Researcher: The target is an antibiotic biosynthesis monooxygenase from Alphaproteobacteria, and the site spans helices, strands and adjoining loops. The binder is a nanobody, numbered sequentially rather than by an antibody scheme.

Target: MSKHALFLHHRTKPGARDAVQQVWQKHMQPAIEANEGHEVYVYSFGIGPDTICAFQVYGSAEDANAFLKIPAYLAYELEVAPLLDGPPHVEVLRPQWIKGKSFAQPGPVKL

Starting nanobody: QVQLVESGGGLVQAGGSLKVSCAASGRTSDILSTAWFRQAPGKEREFVSGILARISLHYADSVKGRFTISRDNTKNTVSLQMDSLKPEDTAVYYCAAVDEVVMDISGPESFDYWGQGTQVTVSS

Computed backbone of the complex, before any changes:
Amino acid sequence: MSKHALFLHHRTKPGARDAVQQVWQKHMQPAIEANEGHEVYVYSFGIGPDTICAFQVYGSAEDANAFLKIPAYLAYELEVAPLLDGPPHVEVLRPQWIKGKSFAQPGPVKL
Amino acid sequence: QVQLVESGGGLVQAGGSLKVSCAASGRTSDILSTAWFRQAPGKEREFVSGILARISLHYADSVKGRFTISRDNTKNTVSLQMDSLKPEDTAVYYCAAVDEVVMDISGPESFDYWGQGTQVTVSS
Repeated sequence: MSKHALFLHHRTKPGARDAVQQVWQKHMQPAIEANEGHEVYVYSFGIGPDTICAFQVYGSAEDANAFLKIPAYLAYELEVAPLLDGPPHVEVLRPQWIKGKSFAQPGPVKL
Repeated sequence: QVQLVESGGGLVQAGGSLKVSCAASGRTSDILSTAWFRQAPGKEREFVSGILARISLHYADSVKGRFTISRDNTKNTVSLQMDSLKPEDTAVYYCAAVDEVVMDISGPESFDYWGQGTQVTVSS
């Protein structure tokens, strides 16, 4: 059974990147934390002010398909759309090699 | 089971426009990938455009900038707006769908459900 990865690239409307992250924190972060099907999730801001990338690894294609159908994902999709500059780009990937360590979460962001 | 029905084909002069539509019925809520393919006489079926994971739009190089794919969630319809048509766009256009985020949206083998096709003919 091959691991299944998705790479998502979002362009946000000018000034909307923090709002997009807040919508993601509301719906996606709790669902991802609870989802046994996710093996890796990296949520990143791009160097420019209006880009977000999400890289995710699932244990299988079935795990990825199932996650895209849950209520939290559908709620996220609906709420985030008006904050984006066009539809996100999605690439499907088959990981060939993975190296990882235990990761500390980034510290809380203060003013 | 999902049924797909294409519509909107016809005859148009080069430089003209046409819109083809794919209406889905049955258990459509699980569909995660949709695509348009086309087949000219004597040629293999080739990818035109698709929607991956309900949101990501993909186009073959030969149609980028001329064709626009869109989805109407309320009508379970995927449409392909075809502008600046050329005689080489003449083909039967097929709608395809599947309940997976497919590895290869350009591959016909990735799709489980197919429509019967609609003819698009572009005259010189």

Modeller: Every structure and binding outcome here is computed from modelled interfaces, not measured.

Researcher: The nanobody's L57, in CDR2, rests against target P87. Could L57->Q cost it some grip?

Modeller: No, the predicted grip stays about the same. Glutamine also lies against P87, so that contact seems not to require leucine. The parent, meaning the best design so far, is unchanged.

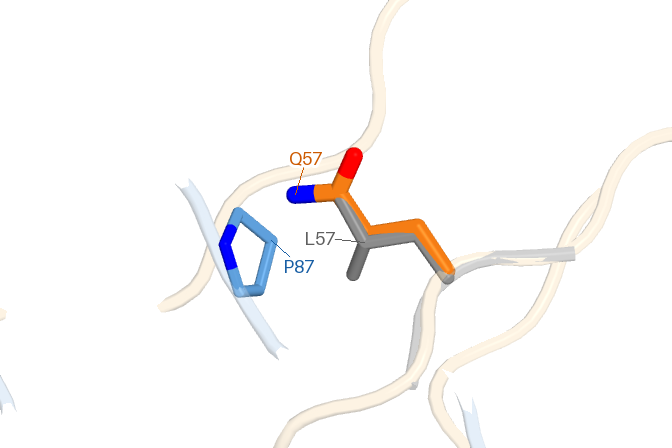
L57->Q beside target P87, with the old side chain gray, the new one orange and the target blue. Throughout, dashed lines are the polar contacts of just the one model drawn; the description keeps to bonds found in a majority of the models.

Researcher: D30, in CDR1, grazes target K69. Would D30->G leave binding unaffected?

Modeller: Yes, essentially, in the prediction. Glycine also grazes K69, suggesting the acid contributes little here. The parent stays.

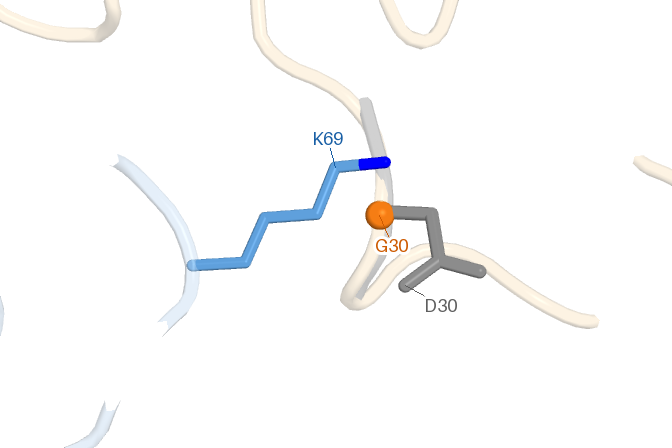
D30->G near target K69.

Researcher: I55, in CDR2, touches target E77, P88 and V90. True or false: with I55->W, the nanobody binds less well than the parent.

Modeller: False; it is predicted to bind better and becomes the parent. Tryptophan hydrogen-bonds to target Y73 and E77 and contacts E77, V80, L84, P87 and P88, while binder S56 gains a hydrogen bond to target H89. The broad ring probably fills the space between helix and loop, bringing a donor that isoleucine lacks.

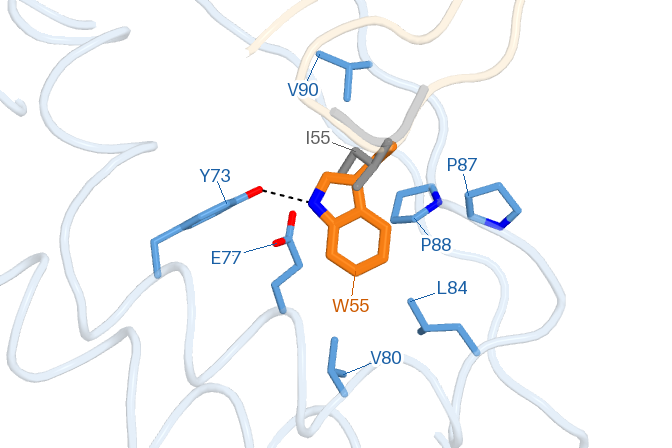
I55->W among target Y73, E77, V80, L84, P87, P88 and V90.

Researcher: Neighbouring S56 lies along target H89 and V90, hydrogen-bonding to H89 and the V90 backbone. After S56->T, how well does the nanobody bind?

Modeller: Less well, the model predicts. Threonine bonds to the target backbone at P88 and V90 but loses the H89 bond. Its extra methyl may alter how it sits against the strand.

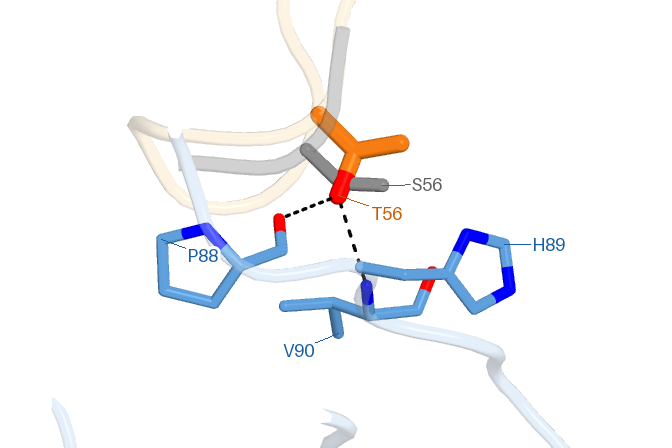
S56->T beside target P88, H89 and V90.

Researcher: V101, in CDR3, bonds through its backbone to target N65. Does V101->T improve recognition?

Modeller: Yes, predicted recognition improves, and this becomes the parent. Threonine keeps that bond, adds hydrogen bonds to target H4 and N65, and touches L6. A hydroxyl on a valine-sized side chain probably suits this partly polar spot. Elsewhere, binder W55 gains target V90 but loses L84 and its E77 bond, and binder R54 releases the target's L68 backbone.

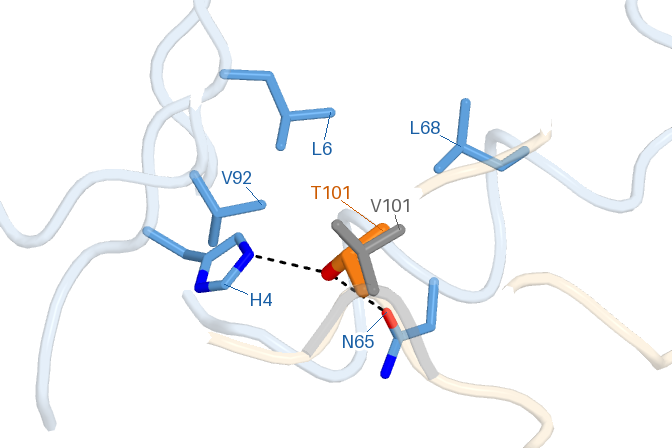
V101->T among target H4, L6, N65, L68 and V92.

Researcher: L32, in CDR1, sits against target N65, L68 and K69, while binder S56 holds target H89 and V90. Would you expect L32->Y/S56->H to destabilise the complex?

Modeller: Yes, severe destabilisation is predicted, and no reliable binding arrangement emerges. Either ring might crowd its site, but this round cannot separate them.

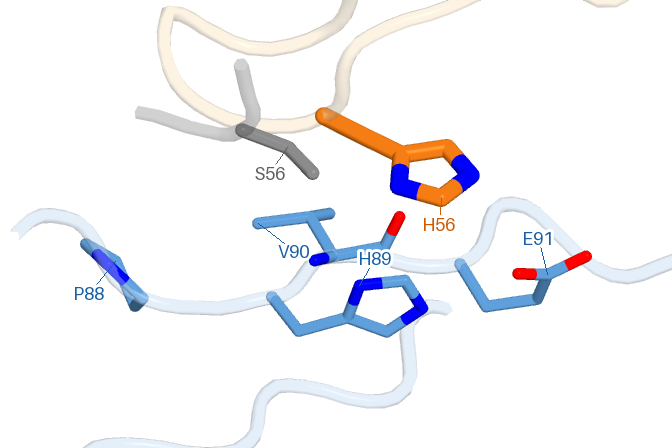
S56->H, one of the paired substitutions, near target P88, H89, V90 and E91.

Researcher: R54, in CDR2, now leans on target Y73 and forms a salt bridge with E77. Could R54->N cost some grip?

Modeller: Yes, the predicted grip loosens greatly, and the nanobody's placement becomes uncertain. Short, neutral asparagine presumably cannot replace arginine's reach and charge.

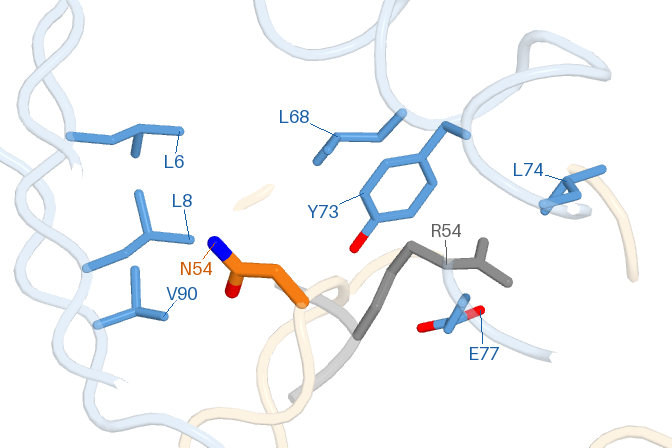
R54->N with surrounding target residues including L68, Y73, L74 and E77.

Researcher: A53, also in CDR2, touches target V90. Is it true that A53->V would leave binding unaffected?

Modeller: No, predicted binding drops. Valine also reaches target L68, but binder R54 and W55 lose interactions with target Y73, and the nanobody's framework R71 loses its salt bridge to target E77. Other contacts form, yet the bulk seems to push the loop into a poorer position.

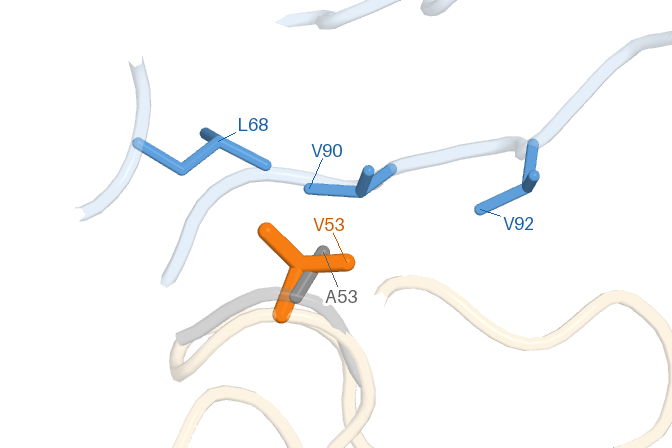
A53->V beside target L68, V90 and V92.

Researcher: Binder D30 skims target K69, and binder L57 meets target P87. True or false: D30->Q/L57->W binds less well than the parent.

Modeller: True, far less well by prediction, with no dependable placement. Both positions tolerate an earlier substitution, so tryptophan's bulk is a plausible cause, though neither change is isolated.

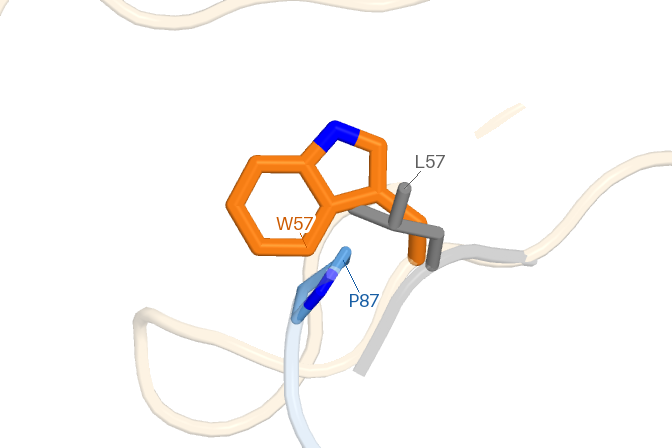
L57->W, one of the paired substitutions, beside target P87.

Researcher: S29, in CDR1, only brushes target K69. How well does the nanobody bind after S29->L?

Modeller: Much less well, according to the prediction, which settles on no clear complex. That faint contact doesn't explain it; perhaps the loop's shape needs a small or polar residue.

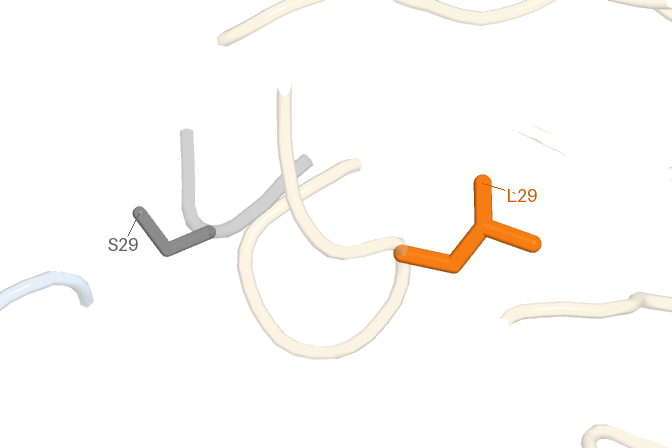
S29->L laid onto the parent's pose, with no target residue close enough to draw.

Researcher: Binder T101 touches target L6 and hydrogen-bonds to H4 and N65, with a backbone bond to N65 too. Does T101->P improve recognition?

Modeller: No, predicted recognition worsens sharply, leaving no trustworthy contacts to inspect. Proline lacks both the hydroxyl and a backbone NH, so it probably dismantles that network, and it may bend CDR3.

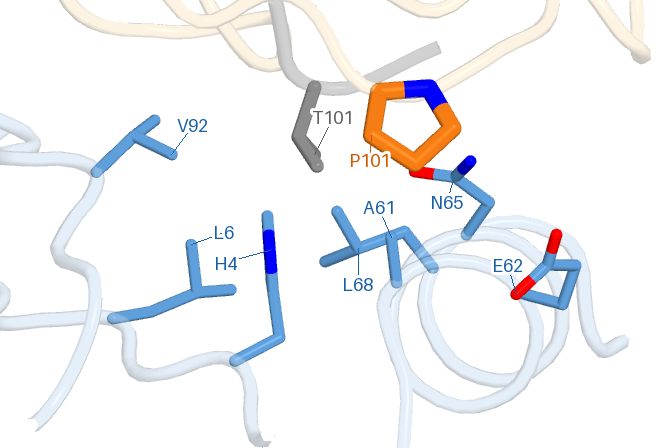
T101->P laid onto the parent's pose, near target residues including H4, L6 and N65.

Researcher: H58, in CDR2, scarcely reaches target H89 and V90, while binder T101 bonds to target H4 and N65. Would you expect H58->Y/T101->I to destabilise the complex?

Modeller: Yes, the modelled complex is much less stable. Tyrosine bonds to the target's V90 backbone. Isoleucine contacts target L6, A64, L68 and V92 and keeps the backbone bond to N65, but loses the side-chain hydrogen bonds. That loss may matter, though the pairing obscures the cause.

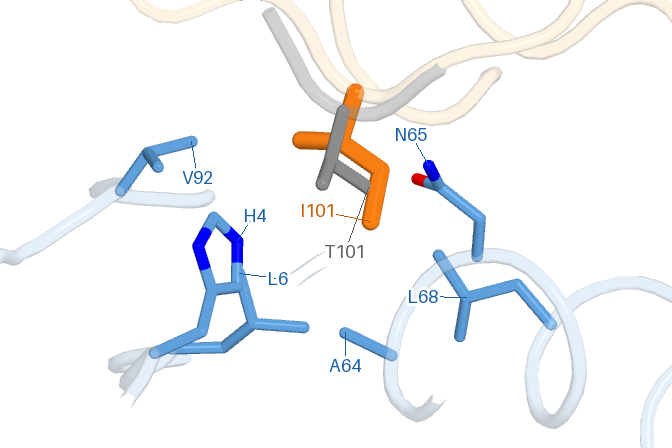
T101->I, one of the paired substitutions, among target H4, L6, A64, N65, L68 and V92.

Researcher: Back at binder S56, bonded to target H89 and V90, could S56->Q cost some grip?

Modeller: Yes, a great deal of predicted grip. Glutamine keeps those bonds, but binder R54 loses target Y73 and binder T101 loses target L6. As with threonine, a larger residue may disturb how the nanobody sits.

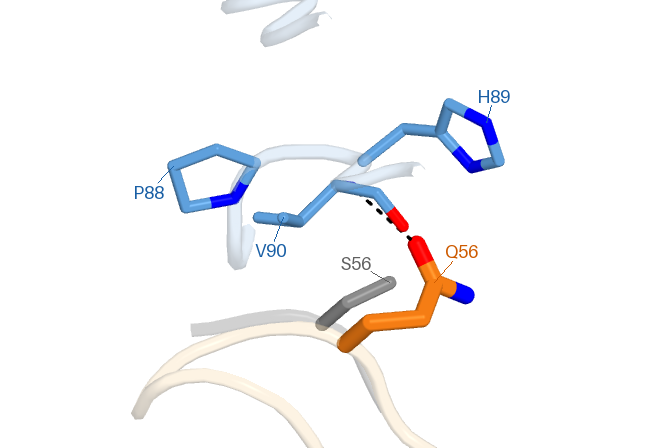
S56->Q beside target P88, H89 and V90.

Researcher: Given binder H58's marginal contact with target H89 and V90, would H58->Y alone leave binding unaffected?

Modeller: No, predicted binding falls steeply. Tyrosine's contact is just as marginal, so the interface offers no explanation. This also means the earlier paired loss cannot be pinned on T101->I.

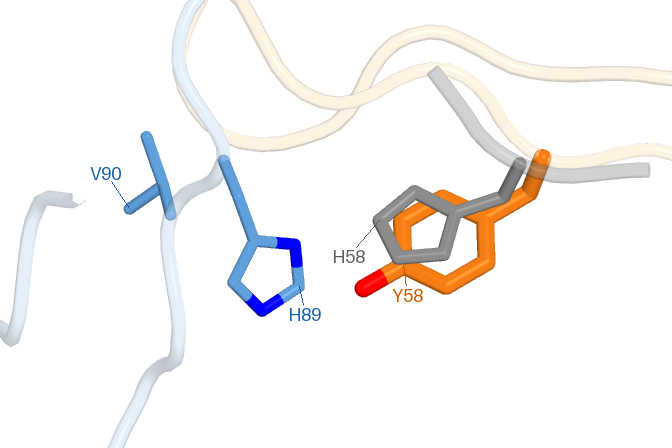
H58->Y near target H89 and V90.

Researcher: V102, in CDR3, just grazes target V92. True or false: V102->F binds less well than the parent.

Modeller: True, predicted binding weakens. Phenylalanine reaches target H4, A5, L6, A61, A64 and V92, and polar contacts form elsewhere. However, binder A53, R54 and S56 lose packing against target V90, Y73 and H89 respectively. Accommodating the ring probably comes at CDR2's expense.

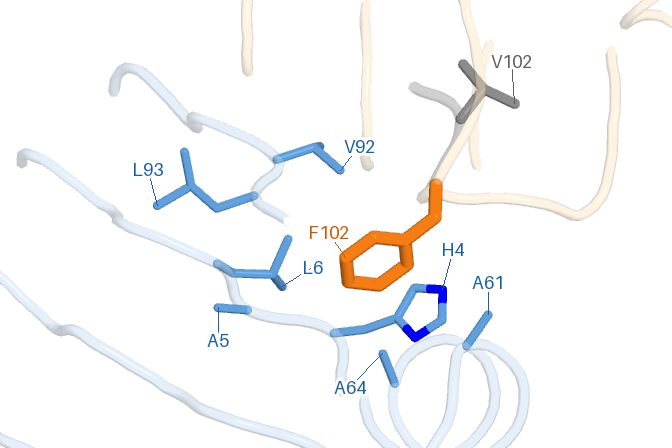
V102->F among target H4, A5, L6, A61, A64, V92 and L93.

Researcher: E100, in CDR3, lightly touches target N65. After E100->L, how well does the nanobody bind?

Modeller: Far less well, the model suggests. Leucine packs against N65, but binder R54, R71 and T101 lose contacts with target Y73, E77 and L6 respectively. A hydrophobic residue beside that polar side chain may shift the whole fit.

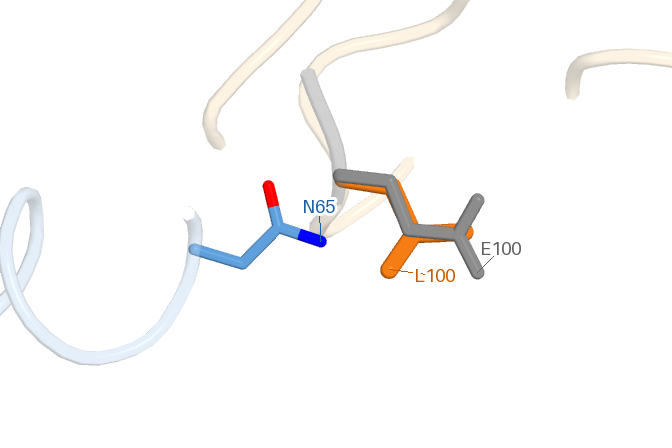
E100->L beside target N65.

Researcher: Binder D30 brushes target K69, and binder R54 engages target Y73 and E77. Does D30->Y/R54->L improve recognition?

Modeller: No, predicted recognition is much worse. Tyrosine hardly meets K69, and leucine only skims target L68 and Y73, without the salt bridge. Losing arginine is the likelier cause, given R54->N, but this round doesn't isolate it.

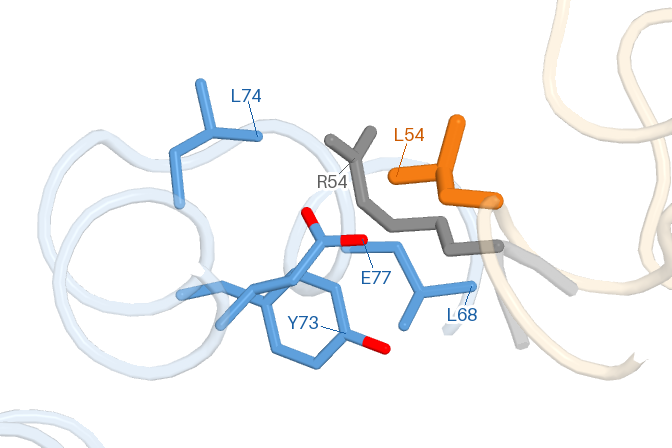
R54->L, one of the paired substitutions, near target L68, Y73, L74 and E77.

Researcher: In CDR3, D99 holds target K69 by a backbone hydrogen bond and a salt bridge, while binder V102 grazes target V92. Would you expect D99->E/V102->I to destabilise the complex?

Modeller: No, it is predicted to be stabilised, and both substitutions are kept. Glutamate retains the backbone bond without the salt bridge, and isoleucine still only grazes V92. These contacts don't explain the gain, and neither substitution can take sole credit.

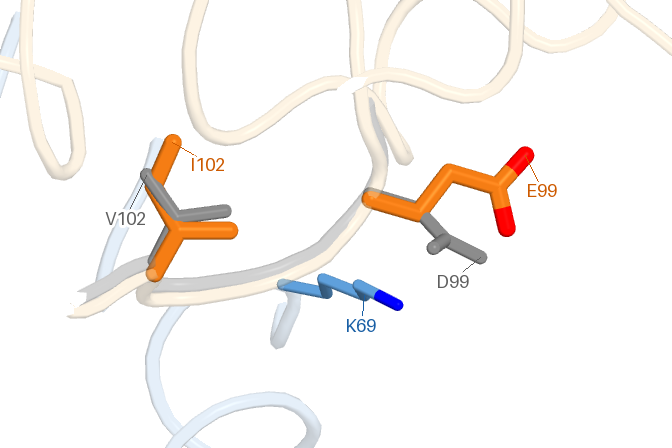
D99->E/V102->I with target K69.

Researcher: Which design is best overall?

Modeller: The one carrying I55->W/D99->E/V101->T/V102->I, predicted to bind far better than the start, with a confidently modelled interface.

Its sequence: QVQLVESGGGLVQAGGSLKVSCAASGRTSDILSTAWFRQAPGKEREFVSGILARWSLHYADSVKGRFTISRDNTKNTVSLQMDSLKPEDTAVYYCAAVEETIMDISGPESFDYWGQGTQVTVSS

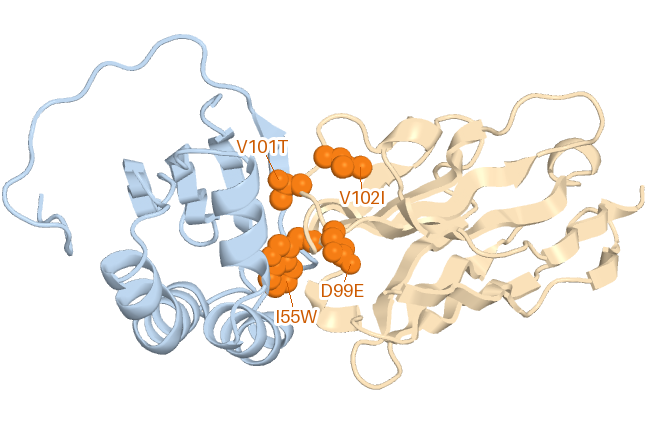
The final complex, with the target pale blue, the nanobody pale orange and side chains that differ from the start as orange spheres.

Researcher: What does this target want from a binder?

Modeller: In CDR2, the predictions favor tryptophan at 55, between target Y73 and the P87–P88 loop, and arginine at 54, joining framework R71 against target E77. Small residues suit the positions on either side: alanine at 53 and serine at 56, along the target's H89–V90 strand. In CDR3, they favor threonine at 101, bonding to target H4 and N65, and accept the conservative pair E99 and I102. Binder L32 covers the target helix around L68, though it is never varied alone.

They disfavor extra bulk at binder 53 and 56, losing arginine at 54, leucine at 29 or 100, tyrosine at 58, proline at 101 and phenylalanine at 102. A residue with little target contact is not necessarily free to change, and new local packing can cost more elsewhere than it gains.